How can a small protein grip a surface that mixes flexible, positively charged arginines with aromatic rings and exposed backbone? Charged and polar groups need partners to replace the water they give up, while rings need a close nonpolar fit. That is the problem posed by this site on an N-acetyltransferase domain-containing protein.

Target sequence: MTLRPGKASDLPAVLALLDGAVDWLTAQGRPGQWGTRHFTDRPRTVEQVEGYFAKGEPWVAELDGSIVGSMTLTDGPGPYLDPAPEPERYLHFLVSDRRLAGHGIGAALVAHAVAEARRAGVGLLRVDCYAGDDGRLVDYYVSCGFRRTERFDQNGWPGQVLAIRPDDAGRA

Starting minibinder, 64 residues: MTEENKAYLMYLAEKHFGDFFNEEQEDFLFKLYDIAEERYKKNGGTITEEEKEKIFEELKRLEQ

Every structure and every verdict on binding here comes from computation, and none from experiment. Each round makes a swap in the binder and compares it with the reference, the best design so far.

## Round 1: E26L

What does E26L, glutamate to leucine in helix 2, do? It comes out far behind in the prediction. Binder E26 lies against target R42 and R44 and forms a salt bridge with R42, which leucine cannot do. The variant has no reliable pose, so blaming the lost charge is an inference.

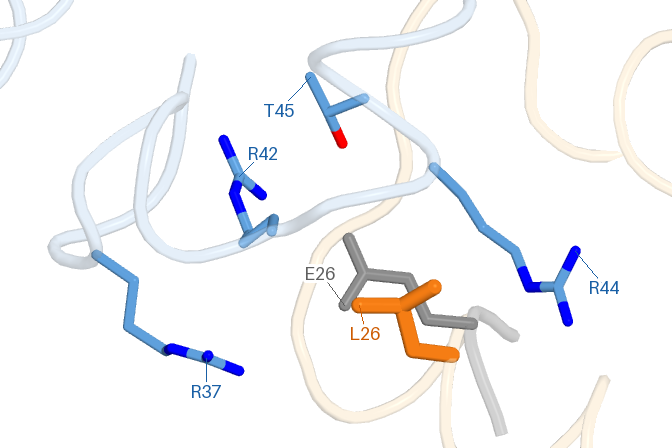
E26L is shown with the old side chain in gray, the new one in orange, and target R37, R42, R44 and T45 in blue. Only one of the repeated predictions is pictured each time, with dashes for its possible hydrogen bonds; the text counts only contacts that most of the models share.

## Round 2: F20W

How does a larger ring, F20W, fare in the loop between the binder's helices? It is expected to hurt. Binder F20 nestles against target W34, R42 and W157. Tryptophan may be too bulky for that space, though its placement is too uncertain to confirm this.

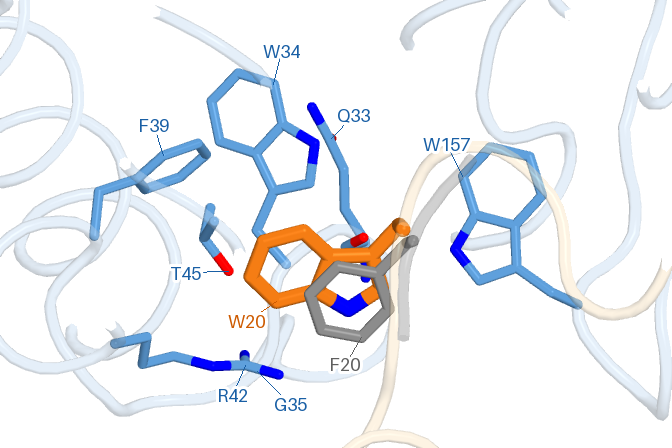
F20W appears with target residues including W34, F39, R42 and W157.

## Round 3: N22K

What follows when N22K puts lysine in the same loop? Binding is predicted to weaken greatly. Binder N22 only grazes target R42, and the variant cannot be placed with confidence, so contacts explain little. Repulsion between lysine and arginine is one possibility.

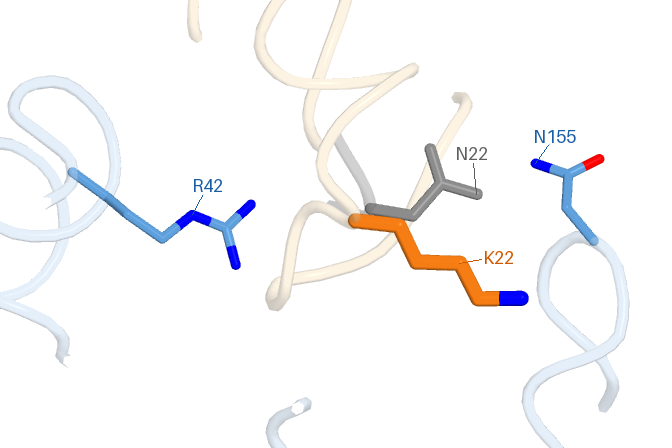
N22K is drawn with target R42 and N155.

## Round 4: K15I

What about K15I, which removes a charge from helix 1? This swap falls far behind in the prediction. Binder K15 rests against target P79, and no trustworthy pose emerges for isoleucine. A side chain that branches near the backbone may be a poor substitute for lysine's long, flexible stem.

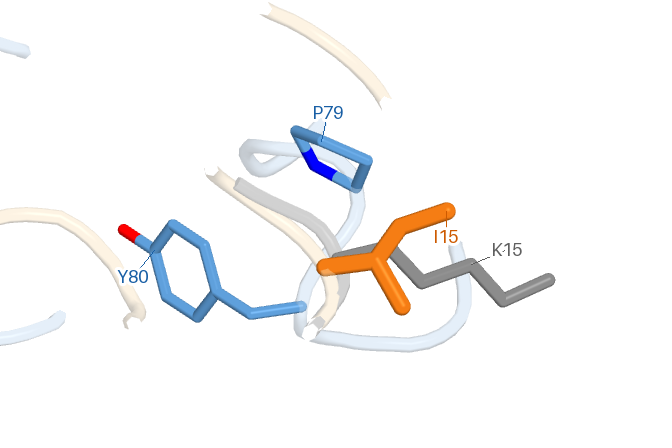
K15I is shown beside target P79 and Y80.

## Round 5: F30Q

What happens when F30Q trades a ring for an amide in helix 2? It is predicted to strengthen binding greatly, and the variant becomes the reference. Binder F30 presses on target P43 and R44, whereas Q30 only brushes R44.

Elsewhere, binder E14 exchanges its salt bridge with target R44 for hydrogen bonds to target Q48 and Y52, and binder M10 meets Q48. Binder D19 loses hydrogen bonds to R44 and Q48. Removing the ring may let the whole binder settle differently, which would put much of the benefit away from the swap itself.

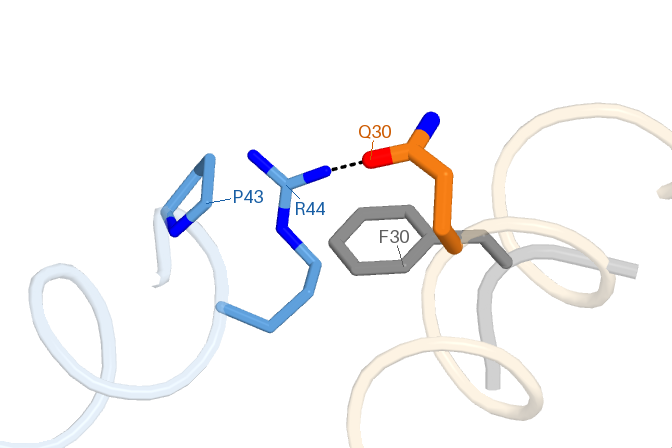
F30Q appears with target P43 and R44.

## Round 6: E26V

With Q30 carried forward, how does E26V do? It is expected to hurt badly. Binder E26 now hydrogen-bonds to the backbone of target R44 and T45 and to the T45 side chain, while lying against R42 and R44. Valine keeps only the R42 contact, and binder Y33 loses its hydrogen bond to target E47. The carboxylate probably caps the start of a target helix, where backbone NH groups need acceptors.

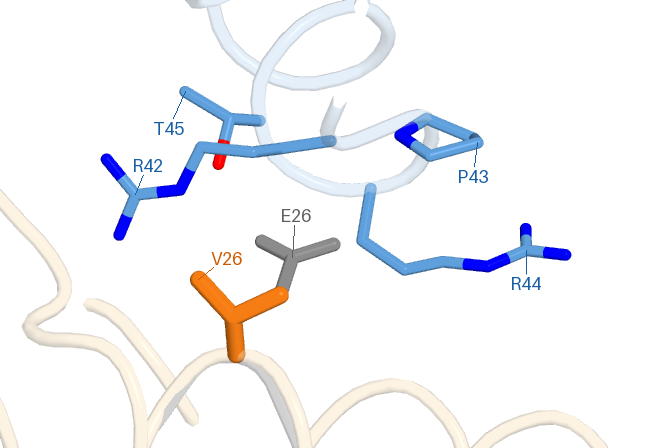
E26V is drawn with target R42, P43, R44 and T45.

## Round 7: E14K

What does the charge reversal E14K do in helix 1? The prediction puts it far behind. Binder E14 hydrogen-bonds to target Q48 and Y52 and touches P79. The variant's pose is uncertain, but lysine's side chain cannot accept hydrogen bonds, and its charge may sit poorly at this arginine-rich site.

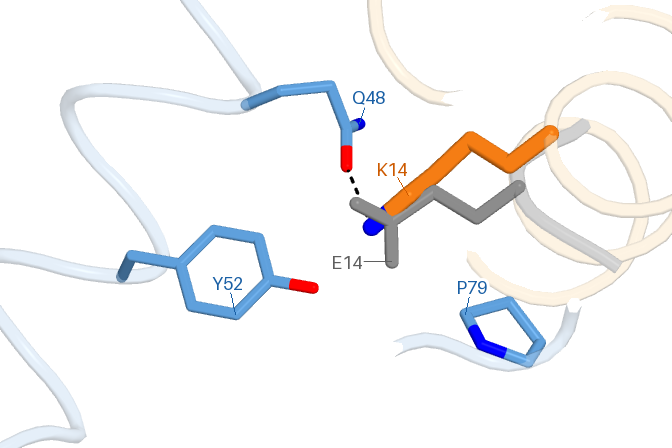
E14K is shown with target Q48, Y52 and P79.

## Round 8: F21L

How does the loop take F21L? Much weaker binding is predicted. Binder F21 leans on target Q48 and hydrogen-bonds through its backbone to target R42. Leucine is also nonpolar but yields no dependable pose, suggesting that the ring's shape matters.

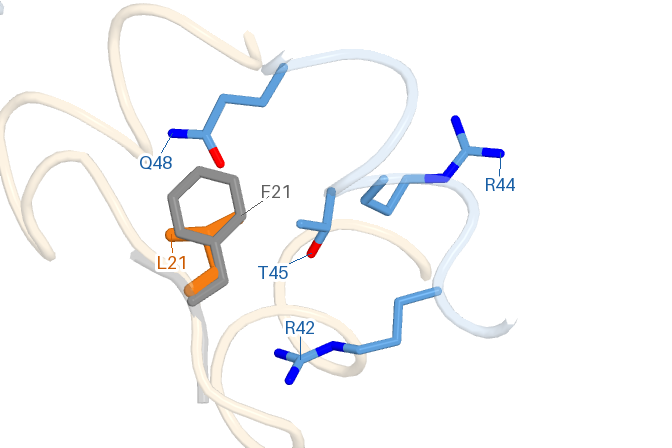
F21L appears with target R42, R44, T45 and Q48.

## Round 9: Y11R

What comes of Y11R in helix 1? It is expected to hurt considerably. Binder Y11 lies against target P79, a common pairing of aromatic ring and proline. Arginine removes the ring and adds positive charge; either could matter, and the modelled complex is too uncertain to say which.

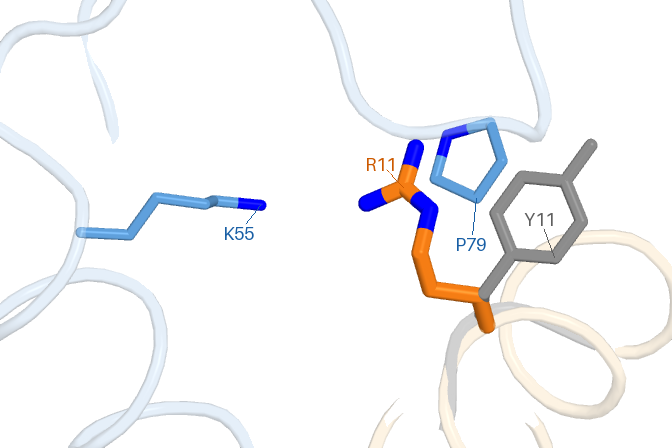
Y11R is drawn with target K55 and P79.

## Round 10: F21Y

What does an added hydroxyl, F21Y, change? The variant comes out about level in the prediction, so the reference keeps F21. Binder Y21 retains the backbone hydrogen bond to target R42 but moves from target Q48 to W34, F39 and F93. Binder F20 leaves W34 and R42 for Q48, and binder E23 gains contacts with target G35 and T36. The neighboring rings roughly trade partners, so gains and losses may cancel.

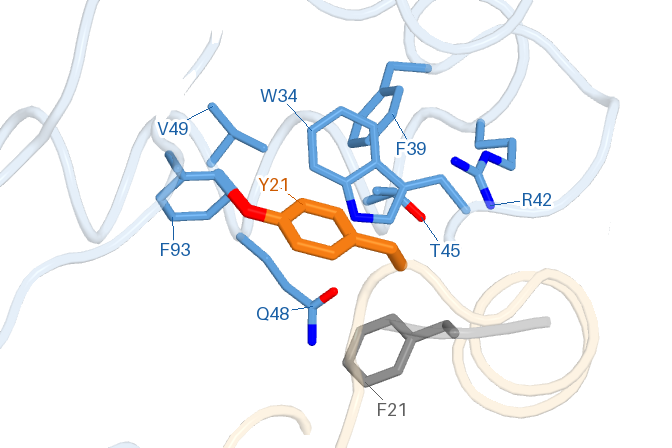
F21Y is shown among target residues including W34, F39, R42, Q48 and F93.

## Round 11: E26K

Where does E26K land? Far behind in the prediction. Lysine cannot accept the hydrogen bonds that binder E26 takes from target R44 and T45, and it would bring positive charge toward target R42 and R44. With no reliable pose, this remains chemical reasoning.

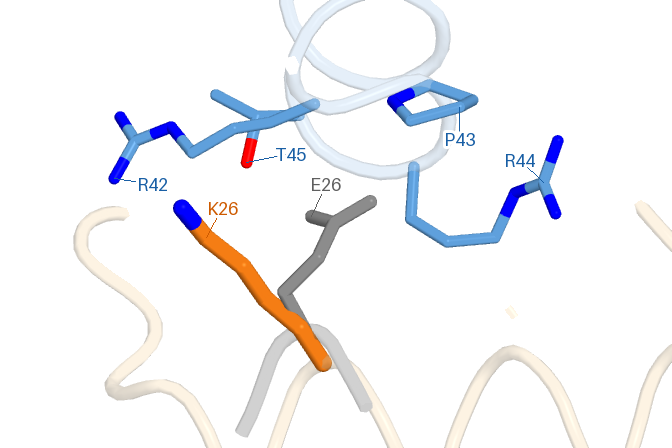
The E26K variant is laid onto the reference pose, with target R42, P43, R44 and T45.

## Round 12: F21M

How does a flexible chain, F21M, compare with the ring? It is predicted to weaken binding sharply. Binder M21 keeps the backbone hydrogen bond to target R42 but rests on target R44 instead of Q48. Taken with leucine and tyrosine, this points to a preference for an aromatic side chain here.

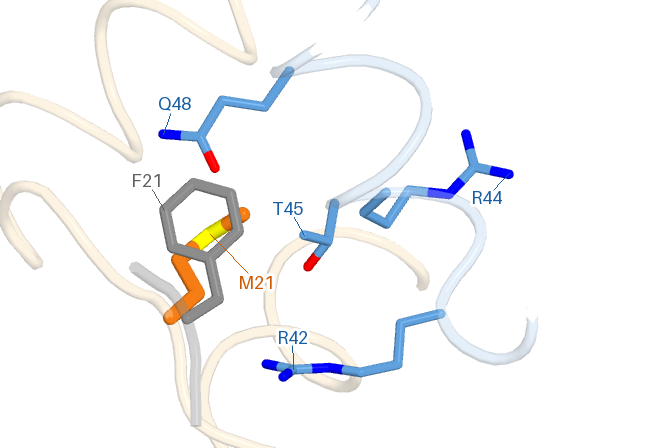
F21M appears with target R42, R44, T45 and Q48.

## Round 13: E26W

What does a broad ring do in E26W? It is expected to hurt severely, and the variant finds no convincing pose. Leucine, valine, lysine and tryptophan differ widely, yet all lack the carboxylate that binder E26 offers target R44 and T45. That shared absence is the simplest explanation.

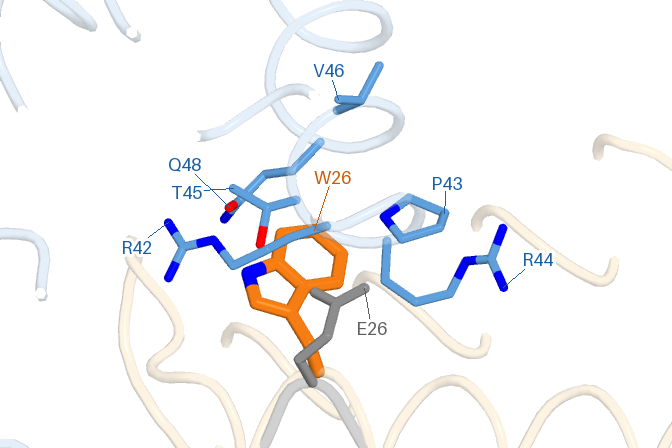
The E26W variant is overlaid on the reference pose, with target residues including R42, R44 and T45.

## Round 14: F20P

What happens when F20P puts proline in the loop? It comes out ahead in the prediction and joins Q30 in the reference. Binder F20 touches target W34 and R42, while P20 sits against the rings of target W34, F39 and F93. Binder D19 takes over from binder E14 in hydrogen-bonding to target Y52, and the backbone of binder F21 gains a hydrogen bond to target Q48.

Proline's compact ring suits aromatic faces, and it also restricts the backbone. Either property could explain why it helps in the model where bulky tryptophan hurts.

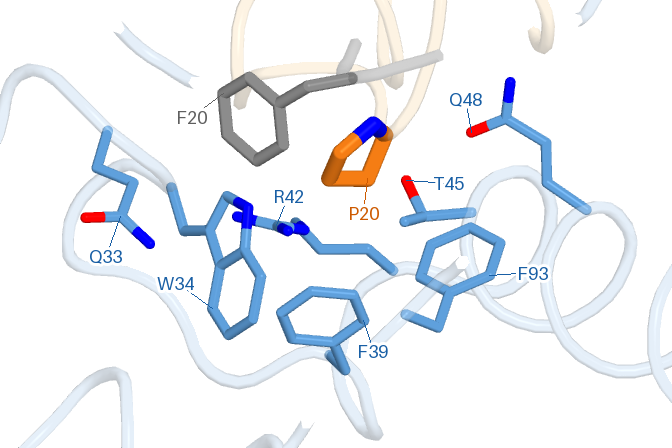
F20P is drawn with target residues including W34, F39, R42 and F93.

## Round 15: M10W

How does M10W fare in helix 1? The prediction places it far behind. Binder M10 touches target Q48, and W10 spreads across target R44, E47 and Q48, while binder E14 loses its packing against Q48. The ring may crowd its neighbor, though these contacts hardly explain so large a drop.

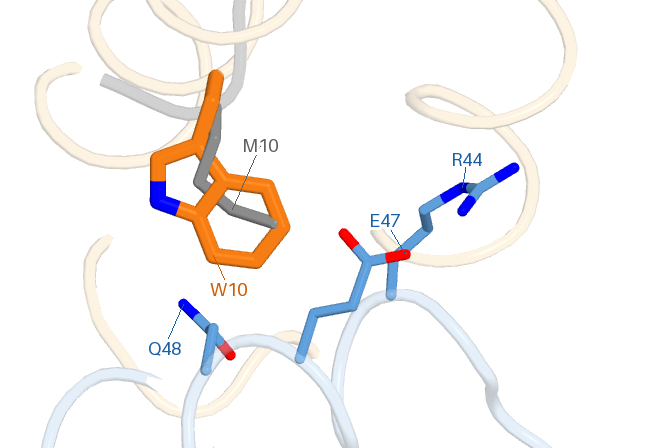
M10W is shown with target R44, E47 and Q48.

## Round 16: E23F

What does E23F do at the start of helix 2? Binding is predicted to weaken greatly. Binder E23 lies along target G35 and R37 and hydrogen-bonds to the T36 side chain and the backbone of T36 and R37. Phenylalanine gives all this up and merely skims target R42. Binder E14 also shifts from target Q48 to Y52 and Y80, suggesting that losing this polar anchor moves the whole binder.

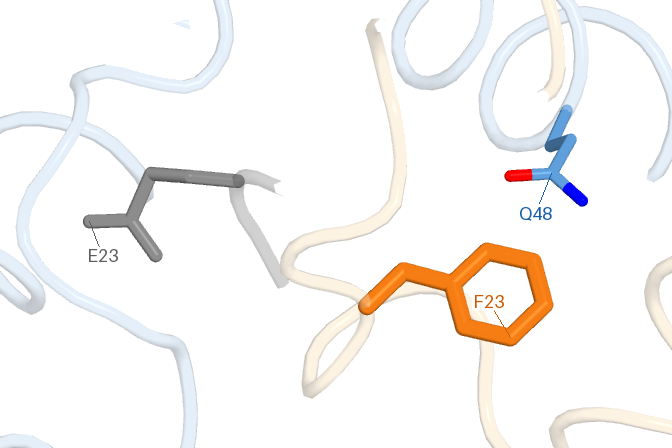
E23F appears with target Q48, the old binder laid onto the new pose.

## Round 17: E23D

What does E23D do by shortening that side chain? It is expected to help, and it is carried forward with Q30 and P20. Binder D23 keeps the hydrogen bonds to target T36 and R37, and adds salt bridges with target R37 and R42 and a hydrogen bond from its own backbone to R37. The contact with target G35 goes, as does binder F21's backbone bond to R42. The shorter acid seems to hold its charge better between the arginines.

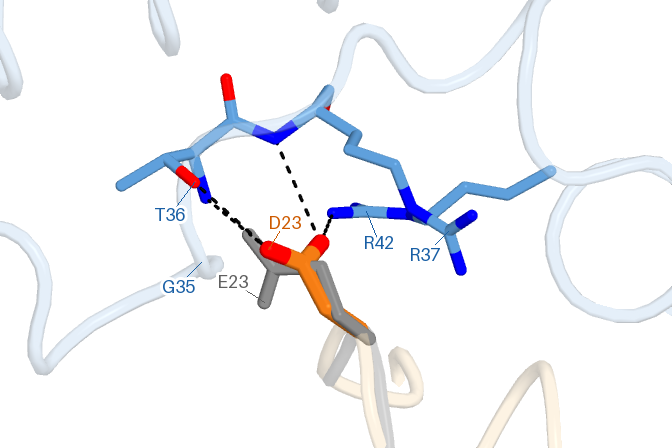
E23D is drawn with target G35, T36, R37 and R42.

## Round 18: F17N

What is the effect of F17N in helix 1? It comes out behind in the prediction. Both side chains make only glancing contact with target Q154 and N155. However, binder K15 loses its backbone hydrogen bond to Q154, and binder H16 loses those to Q154 and N155, although binder F21 regains its bond to target R42. The F17 ring may act indirectly, holding the end of the helix in place.

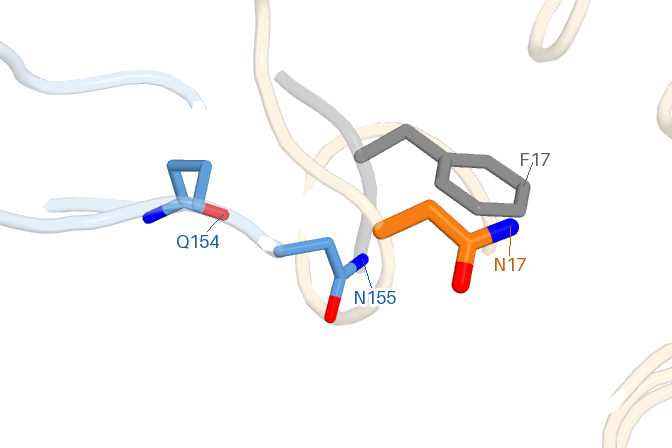
F17N is shown beside target Q154 and N155.

## Round 19: D23W

How does D23W compare? It is expected to hurt a great deal. The salt bridges and hydrogen bonds linking binder D23 to target T36, R37 and R42 give way to packing against target G35. Binder E14 and G18 also lose hydrogen bonds to target Q48. As with phenylalanine, a ring appears unable to replace an acid here.

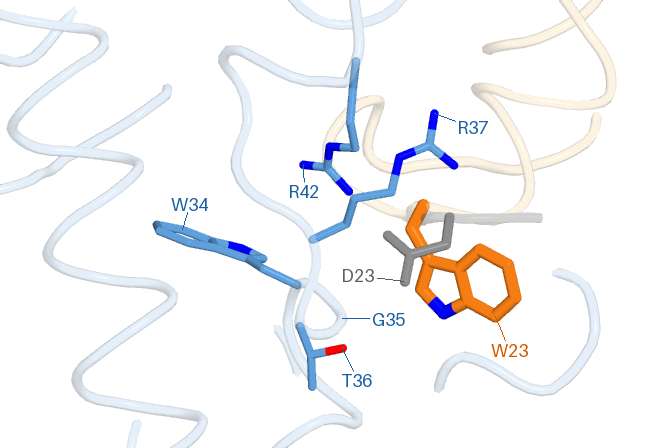
D23W appears with target W34, G35, T36, R37 and R42.

## What the predictions favor

The best design overall is F20P + E23D + F30Q, which comes out far ahead of the start in the prediction and has a confidently modelled interface.

Final sequence: MTEENKAYLMYLAEKHFGDPFNDEQEDFLQKLYDIAEERYKKNGGTITEEEKEKIFEELKRLEQ

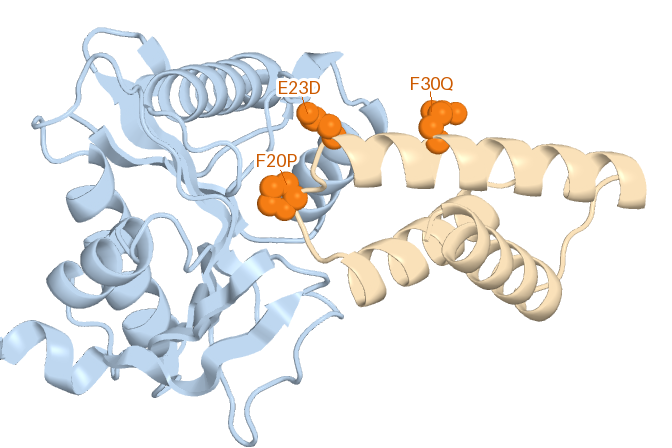
The whole final complex shows the target in pale blue and the binder in pale orange, with the side chains changed by F20P, E23D and F30Q as orange spheres.

The predictions favor acids placed where the target offers both arginines and backbone donors. Binder position 23 does best with aspartate, facing target T36, R37 and R42. Position 26 does best with glutamate, reaching the backbone of target R44 and T45. Binder E14, which hydrogen-bonds to target Q48, is strongly preferred to lysine.

In the binder's loop, they favor proline at 20 against target W34, F39 and F93, and an aromatic ring at 21, where tyrosine matches phenylalanine in the one setting tested. In helix 1, they favor keeping M10 against target Q48, Y11 and K15 against target P79, and F17 as likely support for the backbone contacts with target Q154 and N155. At binder position 30, they favor glutamine, which in the final model hydrogen-bonds to target R44.

The swaps to avoid, on these predictions, are those that remove the acid at binder position 23 or 26, add positive charge at 11, 14, 22 or 26, or replace the ring at 21 with an aliphatic chain. Extra bulk is also disfavored, whether as tryptophan at 10 or 20 or as phenylalanine at 30.